Engineer: The target is the addiction module toxin RelE from Candidatus Shapirobacteria: MRYVIKYANDKVEEEIKKFVMSLQKPTIEKILRAFDLLELFGNRVGLPHSKSMGGGLFELRIRGREEIRFFYTFKKGVIILSAFKKKTKKTPERELNTAIKRLHNI

The starting minibinder is: MREAERIYRRFRRHQREYERLIENSDDKREAERYYRQFERAYRRYLRRLERLADENRGNPDRYENLILEIAFLRRRFRRFLAFFLEYYEER

Structure prediction before any mutation:
């Protein structure tokens, strides 16, 4: 393991943990495996699992029956900023704006 | 489920307390003593969650949720280890 996973703050960690725990078990297993990739490779986890969004923001992608997205940044490790279930092809502006706001407050 | 959430929140508070103790320590030996103290505490938190999981083996949903709580706890402890190693390299 080369990197660690942090969250923007304790409230964000609690929100995201609760969100993840509410998902279907196969989805959660995929998320935990994707987190393993983040711990190994950091911001070098590329497509198809992760995409750079510009400005130091990255998107981690969980595909399947539930489509999950995490926004994160990289500063000596991975900092997870937000998570959501994707219901449309476009990333909701609200979720992106939340991630950007949290990025600037860390 | 509420008990597991309380255990995790207590663990988080305990970890931050030890991060502060390590940051304020006078030398590497004192920092190492704090690390070892928290590592022992971590093992107690882990065993408590493992016992809860064992008590709930007859309920697959509860059992699986407790296994996930353990996974979150272990990952958070890895943050503490990385924090300690960073302190050691900088000092």
């Amino acid at each position: 393991m080369r990197y660690v996973i942090k969250y923007a703050n304790d409230k964000v960690e609690e929100e995201i943990k609760k969100f993840v725990m509410s998902l279907q078990k196969p989805t959660i297993e995929k998320i935990l495996r994707a987190f393993d990739l983040l711990e190994l490779f950091g911001n070098r986890v590329g497509l198809p699992h992760s995409k750079s969004m510009g400005g130091g923001l990255f998107e981690l992608r969980i595909r399947g029956r539930e489509e999950i997205r995490f926004f994160y940044t990289f500063k000596k490790g991975v900092i997870i900023l937000s998570a959501f279930k994707k219901k449309t092809k476009k990333t909701p502006e609200r979720e992106l704006n939340t991630a950007i706001k949290r990025l600037h407050n860390i | 489920m509420r008990e597991a959430e309380r255990i995790y929140r207590r663990f988080r508070r305990h970890q931050r307390e030890y991060e502060r103790l390590i940051e304020n320590s006078d030398d590497k030996r004192e920092a190492e003593r704090y690390y070892r103290q928290f590592e022992r505490a971590y093992r107690r938190y882990l065993r408590r969650l493992e016992r809860l999981a064992d008590e709930n083996r007859g309920n697959p949903d509860r059992y699986e949720n407790l296994i996930l709580e353990i996974a979150f706890l272990r990952r958070r402890f890895r943050r503490f280890l990385a924090f300690f190693l960073e302190y050691y390299e900088e000092r």

Analyst: All structures and binding effects here are model predictions, so experiments might show something different.

Engineer: How does the binder mutation pair E69Q/F72W change predicted affinity for the target?

Analyst: It probably lowers it. Binder E69 forms a salt bridge with target K17, while F72 rests against target K17, V20 and M21. Removing the charge may hurt, but the mutant cannot be placed reliably, and neither mutation is isolated.

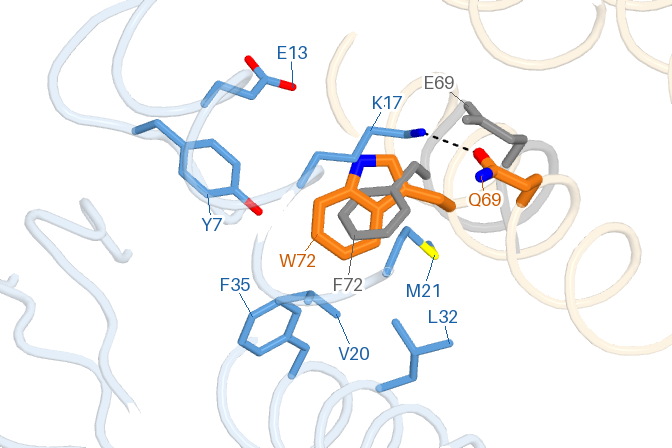
E69Q/F72W, with old side chains gray, new ones orange, and target residues including K17, V20 and M21 blue. Only one of the repeated predictions is pictured each time, with dashes for its possible hydrogen bonds; a bond that most other predictions lack is treated as absent in the text.

Engineer: True or false: Y8D/E64H would be expected to outperform the baseline, our best design so far.

Analyst: False, it is predicted to underperform badly. Binder Y8 hydrogen-bonds to target E13 and lies against K17, while binder E64 touches target K25. The new contacts are uncertain, but aspartate would remove the ring and could repel E13.

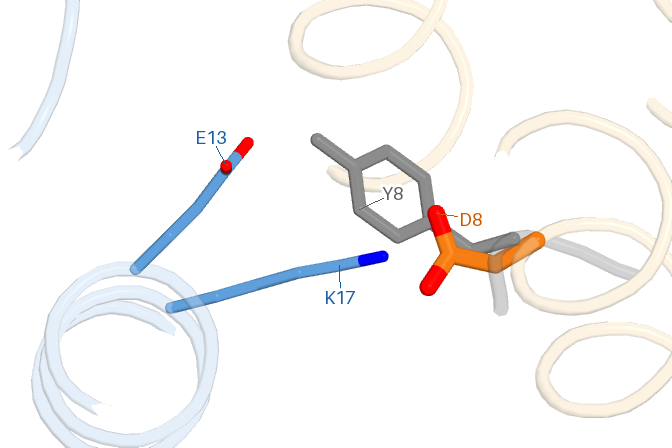
Y8D beside target E13 and K17.

Engineer: Is E86Q/E90T predicted to bind worse?

Analyst: No, about equally, so the baseline stays. Binder E86 loses its salt bridge to target K76, which E90 only grazed, and binder R12 loses its bridge to target E14. Neither new residue makes a lasting contact, suggesting the K76 pairing is dispensable.

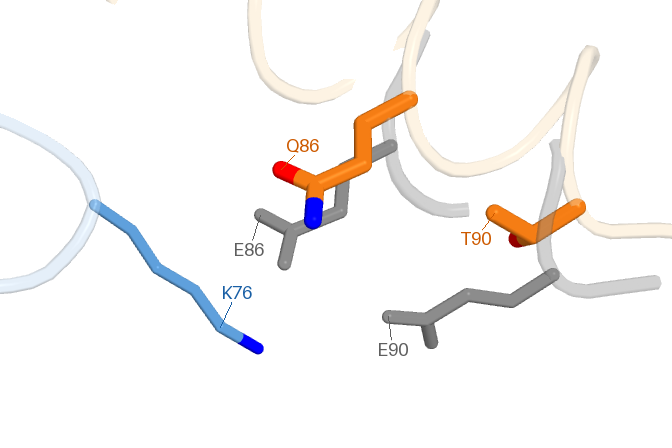
E86Q/E90T with target K76.

Engineer: I'm curious whether R12K/A71S leaves the target bound more firmly in the model.

Analyst: No, less firmly, by prediction. Binder R12 touches target D10 and pairs with E14, while binder A71 brushes target L32. A polar serine might suit that leucine poorly, but without a dependable structure the cause is unclear.

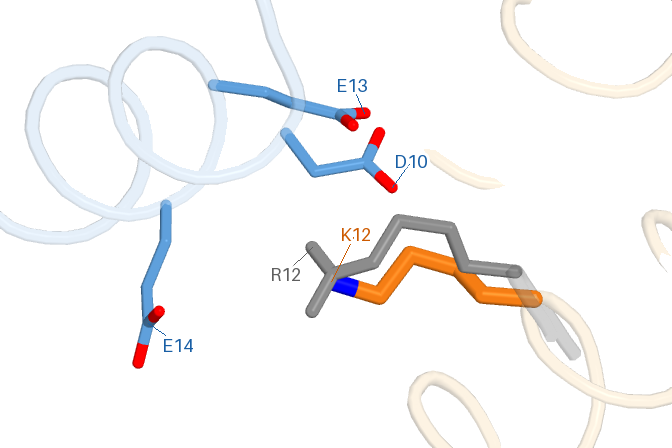
R12K near target D10, E13 and E14.

Engineer: Is Y8W/D27T neutral for predicted binding?

Analyst: No, it's computed to be beneficial, and both mutations enter the baseline. Binder W8 still lies against target E13 and K17, with its hydrogen bond now going to E14. Binder L68 gains target L32, while F72 loses target M21. Binder loop position 27 makes no lasting contact either way, so the larger ring is a plausible, unproven cause.

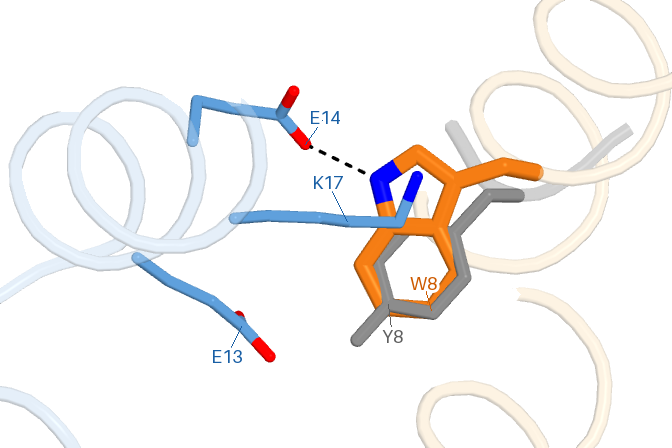
Y8W beside target E13, E14 and K17.

Engineer: How does F72D/R78K change modelled affinity?

Analyst: It probably lowers it sharply. Binder F72 covers target K17 and V20, and binder R78 pairs with target E39. No reliable arrangement emerges for the mutant. A carboxylate against valine could be costly, though R78K may contribute.

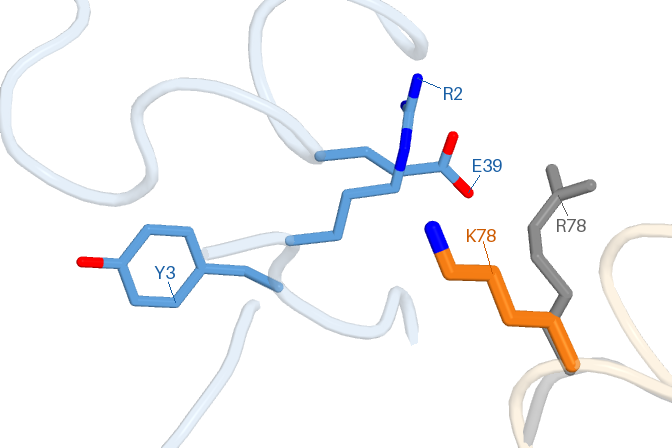
R78K overlaid on the baseline pose, with target R2, Y3 and E39.

Engineer: True or false: L68W/F72Q would beat the baseline in predicted binding.

Analyst: False, it is expected to fall far short. Binder L68 sits against target M21, I28 and L32, and binder F72 against target K17 and V20. The mutant's placement is unresolved. Tryptophan may be too bulky for that hydrophobic patch, or glutamine too polar to replace the ring.

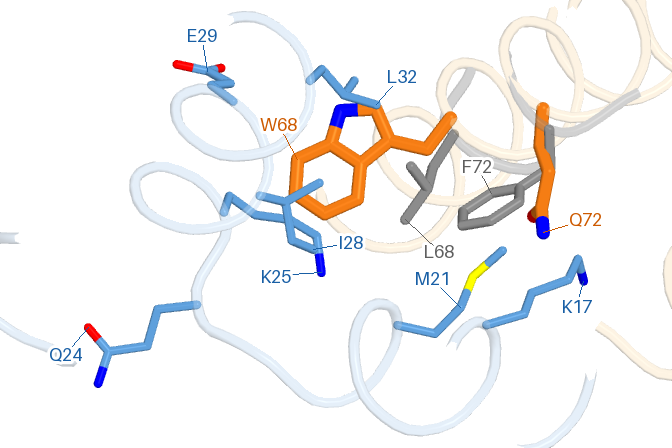
L68W/F72Q overlaid on the baseline pose, with target K17, M21, I28 and L32.

Engineer: Is R79K expected to bind worse?

Analyst: Yes, worse in the prediction. Binder R79 lies along target strand residues I5 and K6 and neighboring V4, and forms a salt bridge with E13. Lysine keeps only the K6 contact, so preserving the charge seems insufficient, perhaps because packing is lost.

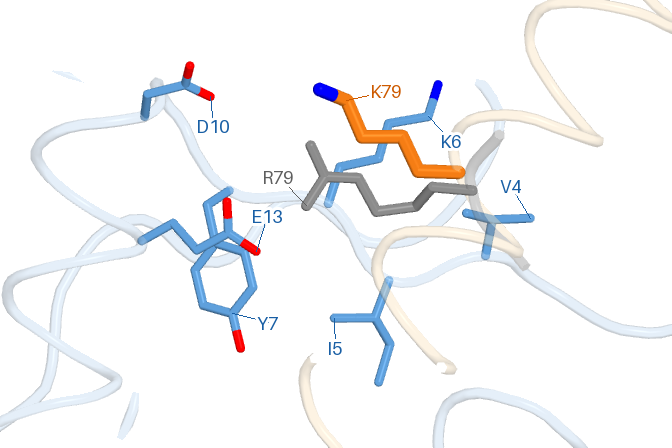
R79K with target V4, I5, K6 and E13.

Engineer: I'd like to know whether E69G/F72Q is modelled to hold the target more firmly.

Analyst: No, the prediction is far less firmly. The mutations remove binder E69's salt bridge to target K17 and the ring covering target K17 and V20. Glycine may also destabilize the binder's third helix, but the new contacts cannot be assigned.

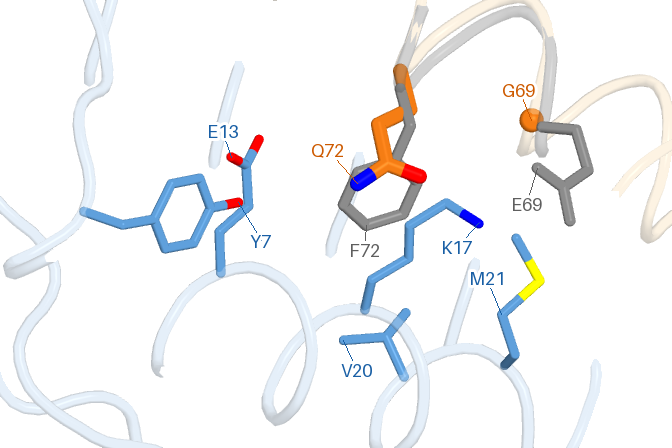
E69G/F72Q overlaid on the baseline pose, with target K17, V20 and M21.

Engineer: Is Y63F a neutral change for computed binding?

Analyst: No, it's predicted to be detrimental. The mutation removes a hydroxyl from the binder's third helix, but neither residue consistently touches the target, so the contacts don't explain it.

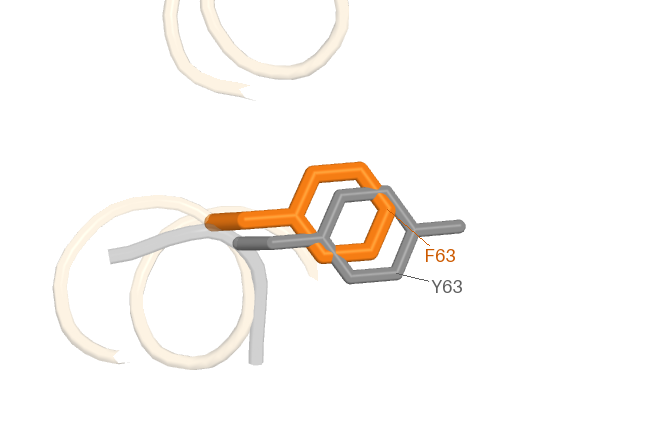
Y63F, with no target residue close enough to draw.

Engineer: What does A82I do to predicted affinity?

Analyst: It probably lowers it. Binder A82 only grazes target V4, and isoleucine makes fuller contact. Elsewhere, binder E64 gains a salt bridge to target K25, but L68 loses target L32. The added bulk may shift the helix unfavorably.

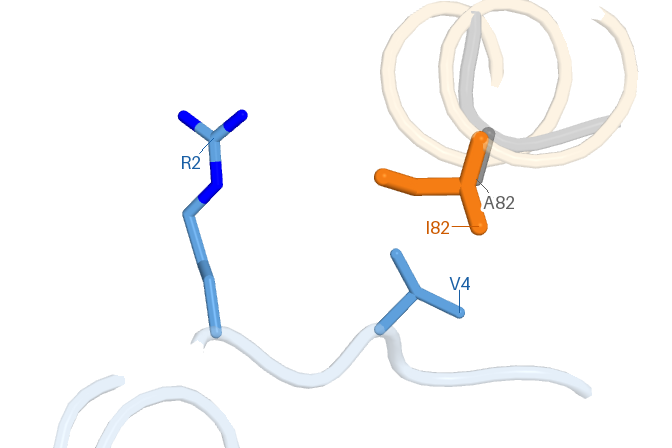
A82I near target R2 and V4.

Engineer: True or false: R79V would outperform the baseline in modelled binding.

Analyst: True, it is predicted to, and it is carried forward. Binder V79 keeps target V4 and K6, giving up I5 and the E13 salt bridge. Binder L68 gains target V20, while N65 loses its hydrogen bond to target K25. A compact nonpolar side chain may fit here better than a long, charged one.

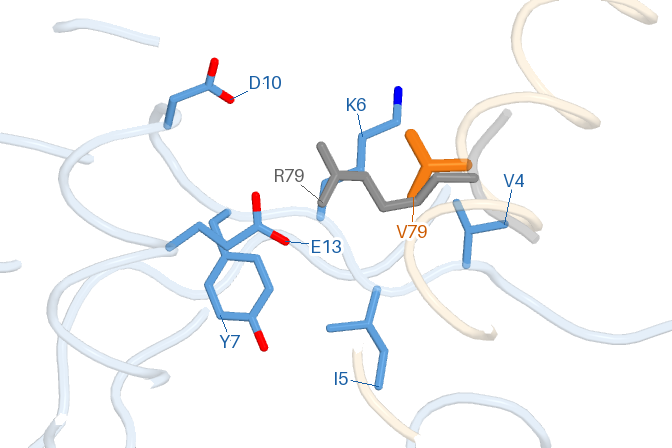
R79V with target V4, I5, K6 and E13.

Engineer: Is L68A/R78W going to bind worse in the model?

Analyst: No, about equally by prediction, and it isn't kept. Binder A68 retains target M21 but loses V20, I28 and L32. Binder W78 still touches target R2, shedding both a like-charge encounter there and the E39 salt bridge. Binder A71 and F72 pick up target L32 and V20, so gains and losses may cancel.

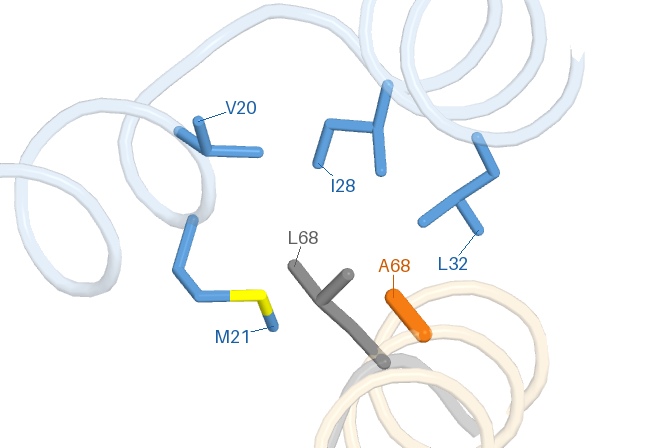
L68A with target V20, M21, I28 and L32.

Engineer: I wonder whether R75Q gives a firmer predicted hold than the baseline.

Analyst: No, a much weaker one is expected. Binder R75 rests against target F35 and forms salt bridges with D36 and E39. Glutamine instead touches target I5 and hydrogen-bonds to Y7, apparently a poor substitute for engaging two acids.

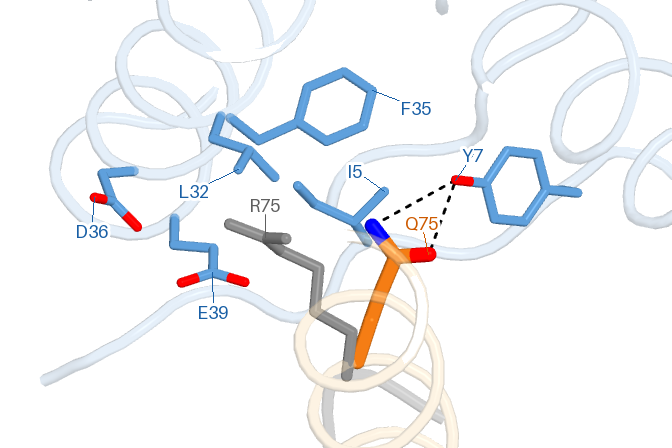
R75Q with target I5, Y7, F35, D36 and E39.

Engineer: Is L68F/F72W neutral as far as predicted binding goes?

Analyst: No, it's computed to be strongly beneficial, and becomes the baseline. Binder F68 keeps target M21, I28 and L32, releases V20, and adds K25 and E29. Binder W72 covers target K17 and V20, where F72 reached only K17, and binder N65 regains its hydrogen bond to target K25. Broader coverage of the target's helical surface may explain the gain.

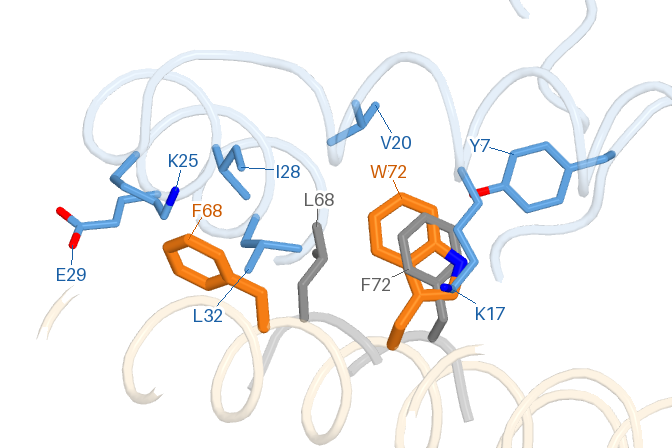
L68F/F72W with target K17, V20, K25, I28, E29 and L32.

Engineer: How does the reversal W72F change modelled affinity?

Analyst: It probably leaves it unchanged, so W72 stays. Binder F72 keeps target K17 and V20 and adds M21. Since either ring serves, L68F appears responsible for the preceding gain.

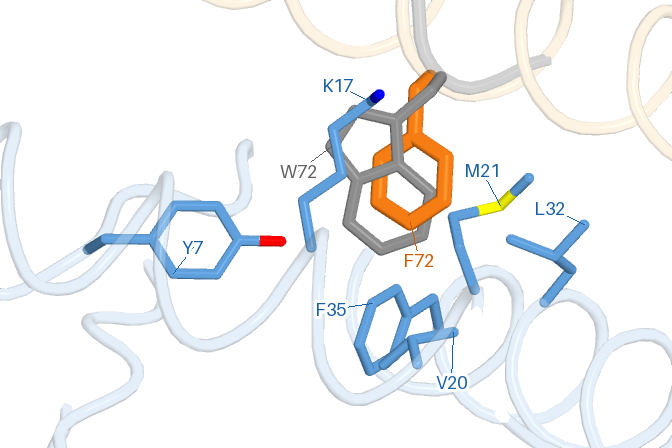
W72F beside target K17, V20 and M21.

Engineer: True or false: R12K/W72F would be expected to outperform the baseline.

Analyst: False, they are predicted to tie, and the baseline stands. Binder K12 keeps the salt bridges to target E13 and E14 but loses D10, while binder F72 again adds target M21. This casts suspicion on A71S in the earlier R12K/A71S mutant, although the background differed.

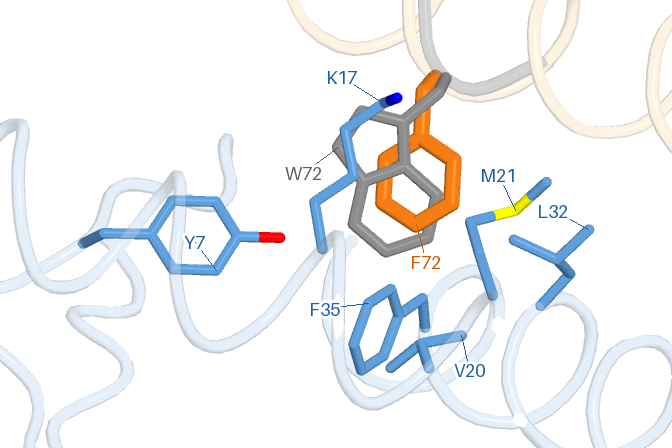
W72F with target Y7, K17, V20 and M21.

Engineer: Which design is best overall?

Analyst: The one carrying Y8W/D27T/L68F/F72W/R79V, with a confidently modelled interface and far better predicted binding than the start: MREAERIWRRFRRHQREYERLIENSDTKREAERYYRQFERAYRRYLRRLERLADENRGNPDRYENLIFEIAWLRRRFRVFLAFFLEYYEER

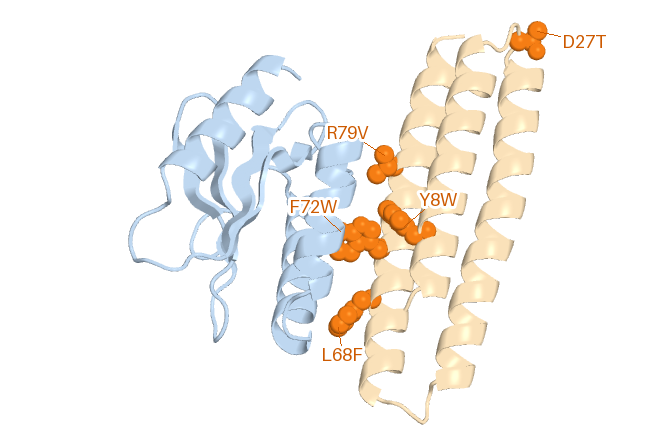
The final complex, with the target pale blue, the binder pale orange and mutated side chains as orange spheres.

Engineer: What does this target want from a binder?

Analyst: The predictions favor a third helix combining nonpolar packing with matched charges. That means phenylalanine at binder position 68 against target M21, I28 and L32, phenylalanine or tryptophan at 72 over target K17 and V20, arginine at 75 for target D36 and E39, and valine at 79 beside target K6. On the first helix, they favor tryptophan at 8 against target E14 and K17, with arginine or lysine at 12 facing the target's acids.

They disfavor glutamine at binder position 75, lysine at 79, isoleucine at 82 and phenylalanine at 63. Paired mutations also argue, less directly, against polar replacements at 72, aspartate at 8, and losing binder E69's pairing with target K17.